Nanobody substitutions against a reverse transcriptase zinc-binding domain-containing protein

A tryptophan, flanked by tyrosines, lies in the helical site that this nanobody (VHH) was modelled against. The target is a reverse transcriptase zinc-binding domain-containing protein, possibly just one domain of it, and the site also presents glutamates and aliphatic side chains. All structures were computed, and every change in binding reflects a prediction model's assessment of the interface, not a measurement.

Target sequence: MYPKMSPICWKCKKKEGTYYHMWWSCPEARKYWLKIKEWLQGITNEQLELEPELFQLGIFKKKYVKSTKYLLLYILTAARIAFAQCWKQPSIPSEKLIIQKVMSCAEMDTLTLSLKDKEASIFYKVWEQWYNWIERR

Starting nanobody: EVQLVESGGGVVQPGGSLRLSCAASGSTRAIIVMAWYRQAPGKQRELVALITFGGRTQSADSVKGRFTISRVNAKDTVYLQMNSLRPEDTALYYCYMARFSGGERLEYWGQGTLVTVSS

The two are predicted to dock like this:
Amino acid sequence: MYPKMSPICWKCKKKEGTYYHMWWSCPEARKYWLKIKEWLQGITNEQLELEPELFQLGIFKKKYVKSTKYLLLYILTAARIAFAQCWKQPSIPSEKLIIQKVMSCAEMDTLTLSLKDKEASIFYKVWEQWYNWIERR
Amino acid sequence: EVQLVESGGGVVQPGGSLRLSCAASGSTRAIIVMAWYRQAPGKQRELVALITFGGRTQSADSVKGRFTISRVNAKDTVYLQMNSLRPEDTALYYCYMARFSGGERLEYWGQGTLVTVSS
């Protein structure tokens, strides 16, 4: 059986809801990822470009110190999880939901990772940036 | 330079209740977790309950359903509500905090508050 055309996008309600549209090119999806980019720039003090390779796949085109790379990867992963949870909704994830997902990652690591050797050191540098940023918001 | 001050310990009958309080002062930024530990004579210090910055809680199985850890909203104060106390809960109860500073995880302990459960 031939696949039918995708239904209209859940969020913008203007275009076919293809996978690429829903995750990236949809104006509502772009609003979401622009917000995440702004947060990441504030947390890391790095200039980022809004590119699907980084935001969807975690592929770095720029060099970063290791703790910054891990922080970007952790937050972008949490942001993707939050976005997936709102997949069929017309709205993008709230700031509260995104923060909840990042905190869940941080807490899982800080509590279970009681944490071995050099990986623990990098982890402390990674999550200190997040905790400092979330407190000053 | 974080200081933890416990209060609320005392003598209580079996089945009674106590509420422990721990106030943190000083450089209390980037708090990861606050917790209560206890140490009975001749035993190792053990975790009783914890609460994370995000509000998630965990309790030891031996106190689950009887003890509740809580935090005042956005404050550096935690409570341990202890109900249905038993003689085996008799111990020195310590407040604990972990936080980030300078890329490190720093840990702080209070001096402890004594809880005695006896007839």

Numbering is sequential along each chain, with no antibody scheme applied. In the starting model, binder Phe100 in CDR3 lay against target Trp127, Tyr124, Tyr131, Thr110 and Glu128. CDR2 met target Glu107 and a hydrophobic patch, while CDR1 reached Thr110 and Glu135. Each candidate was compared with the parent, the best design up to that point.

Candidate 1. F53Y in CDR2, with S101A and G102N in CDR3, was favored by the calculation. Binder Tyr53 covered target Met103, Tyr131 and Ile134, as the phenylalanine had. Ala101 only grazed target Glu128, like the serine, and Asn102 preserved the backbone hydrogen bond to that glutamate. The unchanged contacts did not explain the gain, and no single substitution could be credited. All three were carried forward.

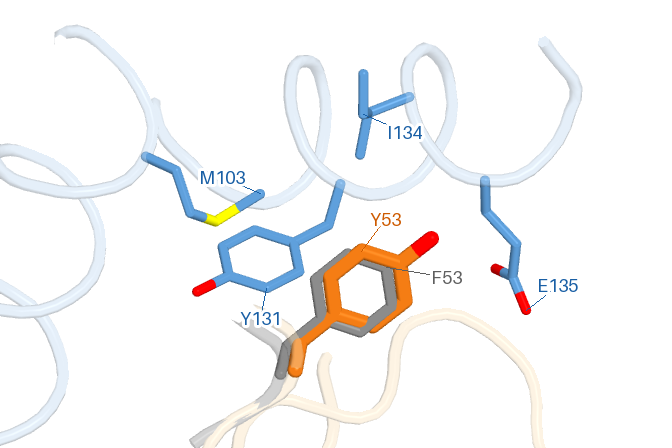
F53Y beside target Met103, Tyr131, Ile134 and Glu135, with the old side chain gray, the new one orange and target residues blue. Only one of the repeated predictions is pictured each time, with dashes for its possible hydrogen bonds; the text goes by what most predictions agree on, which may be fewer bonds.

Candidate 2. With R105I in CDR3, predicted affinity decreased sharply. Binder Arg105 had rested against target Leu115 and Tyr124, but the variant could not be placed on the target with confidence. Isoleucine branches close to the backbone and may be a poor stand-in for a long, flexible side chain, even beside hydrophobic neighbors. Arginine stayed.

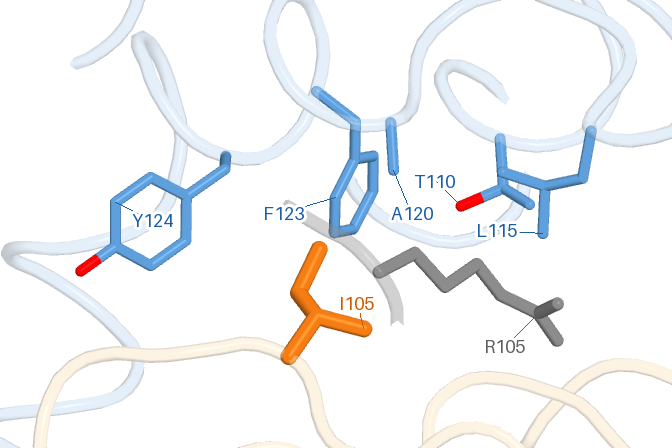
R105I with target Thr110, Leu115, Ala120, Phe123 and Tyr124.

Candidate 3. G54S in CDR2 scored above the parent. Binder Gly54 had hydrogen-bonded to target Glu107 through its backbone alone. Serine kept that bond and added one from its side chain. A small hydroxyl donor suits a carboxylate, which plausibly accounted for the gain, and this candidate became the parent.

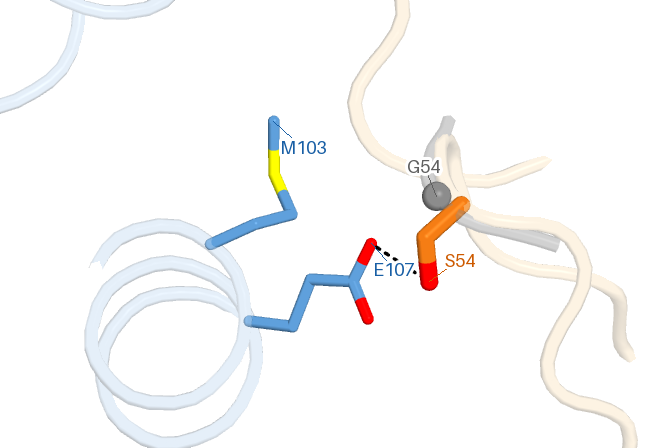
G54S with target Met103 and Glu107.

Candidate 4. I31M in CDR1 was predicted to be neutral. Binder Ile31 had only brushed target Tyr131, and methionine made no consistent contact. Elsewhere, binder Ala30, Leu50 and Phe100 gained packing against target Glu135, Leu111 and Phe123, respectively, without net benefit. Position 31 appeared peripheral, and isoleucine was retained.

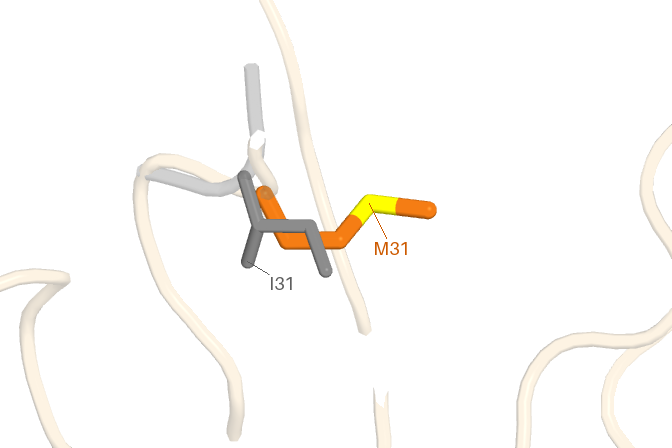
I31M, with no target residue near enough to be drawn.

Candidate 5. Under R29S in CDR1, together with A101S and R105Y in CDR3, the modelled interface deteriorated severely. In the parent, binder Arg29 had skimmed target Asn132 and Glu135, Ala101 had grazed Glu128, and Arg105 had lain against Tyr124. No reliable binding geometry emerged for the variant. Candidate 2 made position 105 a suspect, but the three effects could not be separated, and none of the substitutions was kept.

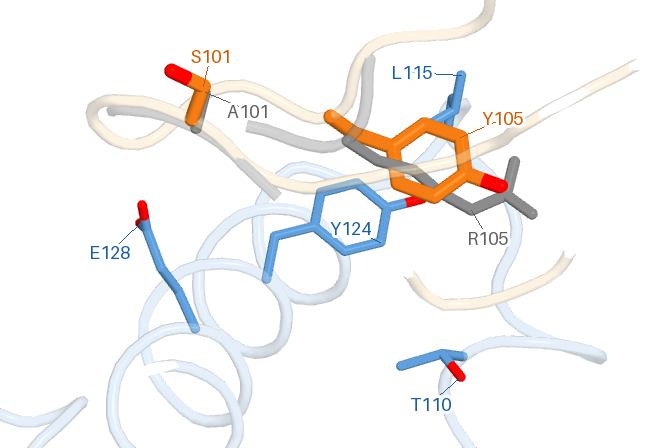
R105Y and A101S, superimposed on the parent's pose, with target Thr110, Leu115, Tyr124 and Glu128.

Candidate 6. R105S was disfavored by the calculation. Binder Ser105 still touched target Tyr124, and binder Thr52 gained contact with target Leu111. Serine probably offered the tyrosine ring less surface than arginine's long chain had, although the contacts alone did not account for the loss. The parent stood.

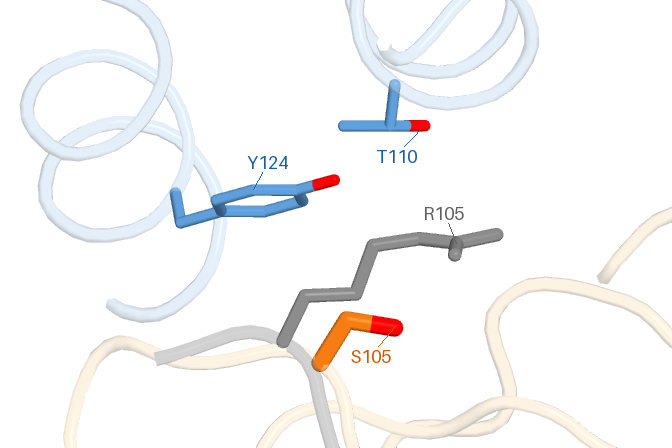
R105S with target Thr110 and Tyr124.

Candidate 7. Y53L and S54H in CDR2, combined with E104L in CDR3, scored far below the parent. Binder Tyr53 had covered target Met103, Tyr131, Ile134 and Glu135, and Ser54 had hydrogen-bonded to Glu107, whereas Glu104 had been marginal to Tyr124 and Glu128. The variant's placement was too uncertain to interpret. Losing a ring and crowding the serine's position were both plausible causes, but neither was tested alone. The set was dropped.

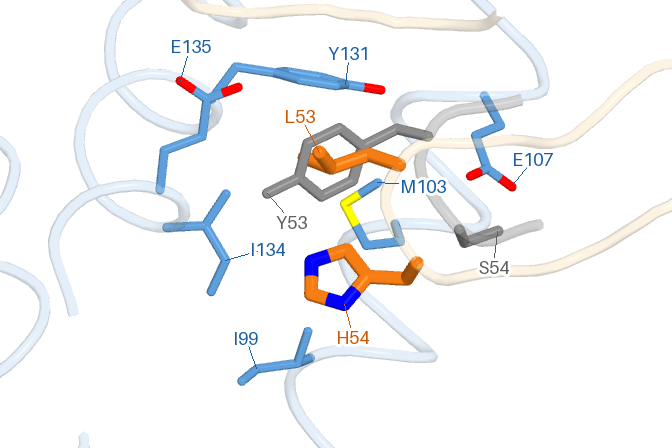
Y53L and S54H with target Ile99, Met103, Glu107, Tyr131, Ile134 and Glu135.

Candidate 8. F100L in CDR3 increased predicted affinity. Binder Leu100 retained the phenylalanine's contacts with target Tyr124, Trp127, Glu128 and Tyr131 but no longer reached Thr110, while binder Thr52 gained packing against target Leu111. A smaller, more flexible hydrophobe may have fitted better among the aromatic rings and let CDR2 settle closer. Leu100 was carried forward.

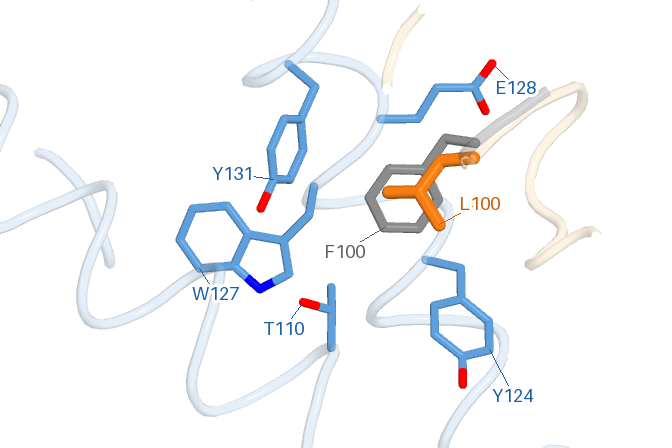
F100L with target Thr110, Tyr124, Trp127, Glu128 and Tyr131.

Candidate 9. E104R in CDR3 scored level with the parent. At binder position 104, both glutamate and arginine made only glancing contact with target Tyr124. Indifference to a charge reversal suggested a side chain facing mostly solvent. Glutamate remained.

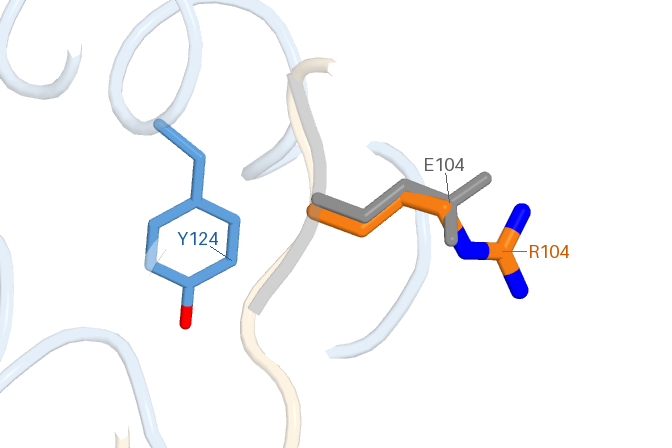
E104R with target Tyr124.

Candidate 10. G103Y in CDR3 left the calculation indifferent. Binder Tyr103 kept the glycine's backbone hydrogen bond to target Glu128 and added packing against Lys125 and Glu128. There was evidently room for a ring, but covering flexible, charged side chains seemed to earn little. It was not adopted.

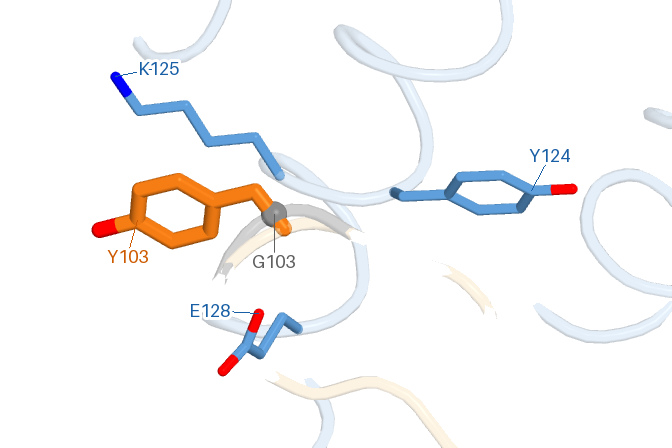
G103Y with target Tyr124, Lys125 and Glu128.

Candidate 11. After R56S in CDR2, predicted affinity was essentially unchanged. Binder Arg56 had hydrogen-bonded to target Ser104, whereas serine lost that bond and merely approached Glu107. The bond was apparently dispensable, perhaps because water could replace it. The parent kept its arginine.

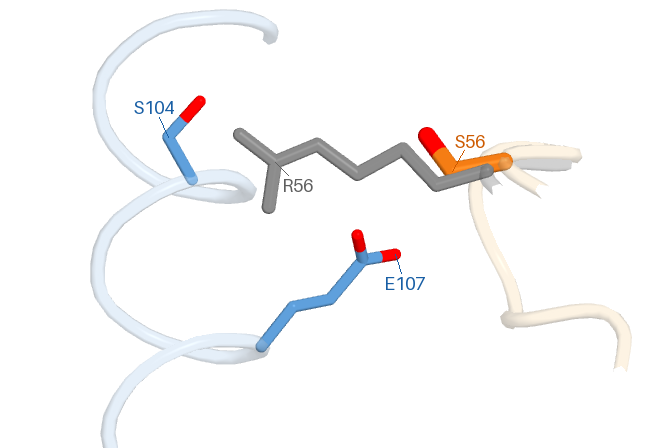
R56S with target Ser104 and Glu107.

Candidate 12. R105V was predicted to be deleterious. Binder Val105 still met target Tyr124, but binder Thr52 lost its packing against target Leu111. As with isoleucine, branching near the backbone may have fitted poorly, here perhaps shifting the nanobody enough to affect CDR2. Valine was rejected.

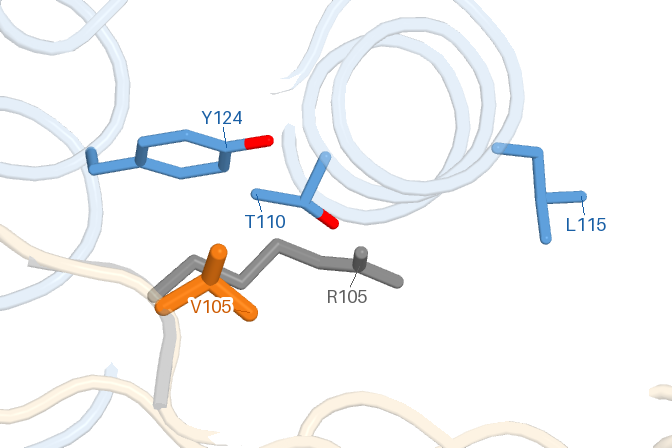
R105V with target Thr110, Leu115 and Tyr124.

Candidate 13. L106Y in CDR3 was neither favored nor disfavored by the calculation. Neither leucine nor tyrosine at this binder position engaged the target consistently, so the ring had nothing to act on. Leucine stayed.

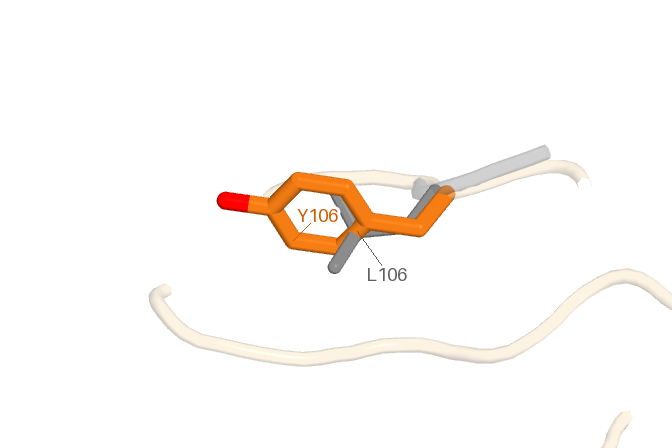
L106Y, with no target residue within drawing range.

Candidate 14. R105N scored about even with the parent. Binder Asn105 maintained contact with target Tyr124 and added a hydrogen bond to Ser114. Binder Tyr96 also bonded to target Ser114, and binder Leu50 met target Leu115, but the nanobody's own Glu107 came near the like-charged target Asp117. These gains may have offset the repulsion and the lost arginine. Positive charge at 105 thus appeared unnecessary, though Arg105 was retained.

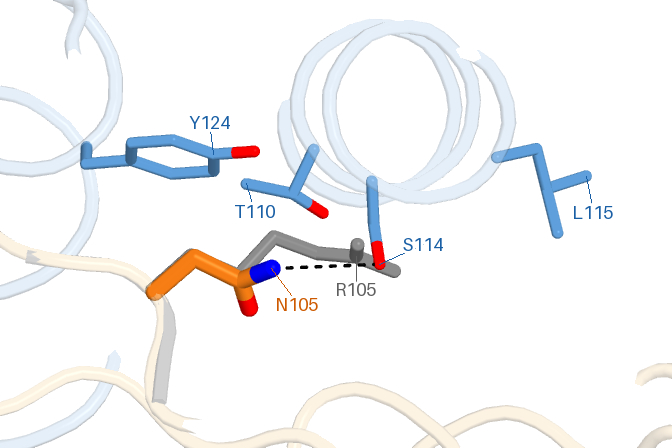
R105N with target Thr110, Ser114, Leu115 and Tyr124.

Candidate 15. T52H in CDR2 was strongly disfavored by the calculation. Binder Thr52 had hydrogen-bonded to target Glu107 and nestled against both it and Leu111. With histidine, no dependable pose was found. Threonine supplies a hydroxyl and a methyl in little space, and an imidazole was probably too bulky. The parent was unchanged.

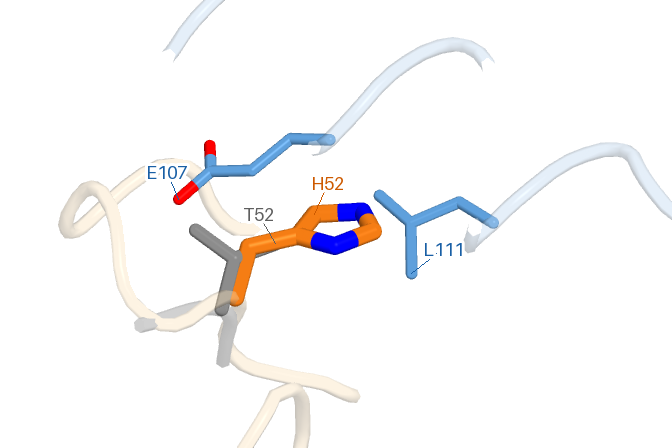
T52H, overlaid on the parent's pose, with target Glu107 and Leu111.

Candidate 16. V33E in CDR1, alongside E104R and L106Y, greatly decreased predicted affinity. Binder Val33 had sat against target Leu111, and glutamate gave up that contact. Binder Arg104 still only brushed target Tyr124, and Tyr106 stayed clear. Binder Thr52 also lost target Leu111, and Leu100 lost target Tyr131. Since the other two substitutions had each been neutral on this parent, a charge beside Leu111 was the likeliest cause, though V33E was never tested alone. None was kept.

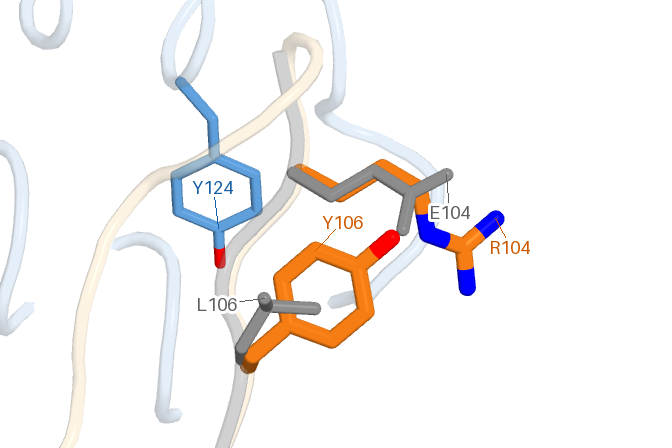
E104R and L106Y with target Tyr124.

The best design was candidate 8, carrying F53Y, G54S, F100L, S101A and G102N. It scored far above the starting nanobody, and its predicted interface was moderately confident.

Final nanobody: EVQLVESGGGVVQPGGSLRLSCAASGSTRAIIVMAWYRQAPGKQRELVALITYSGRTQSADSVKGRFTISRVNAKDTVYLQMNSLRPEDTALYYCYMARLANGERLEYWGQGTLVTVSS

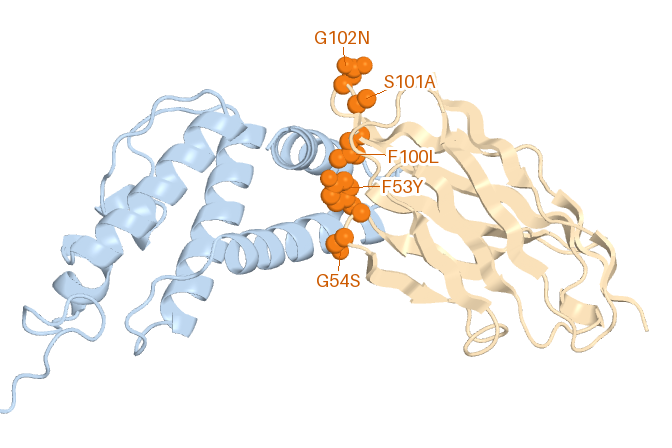
The final complex, with the target pale blue, the binder pale orange and side chains that differ from the start as orange spheres.

The predictions favored small hydroxyl side chains at binder positions 52 and 54 facing target Glu107, and leucine over phenylalanine at 100, among target Tyr124, Trp127 and Tyr131. The best-scoring designs also had an aromatic at binder 53 over target Met103, Tyr131 and Ile134, valine at 33 beside target Leu111, and backbone hydrogen bonds from 102 and 103 to target Glu128. At binder 105, against target Tyr124, the calculation preferred arginine or asparagine. It disfavored isoleucine, valine and serine there, histidine at 52, and probably charge at 33. The single substitutions tried at binder 31, 56, 103, 104 and 106 made little predicted difference.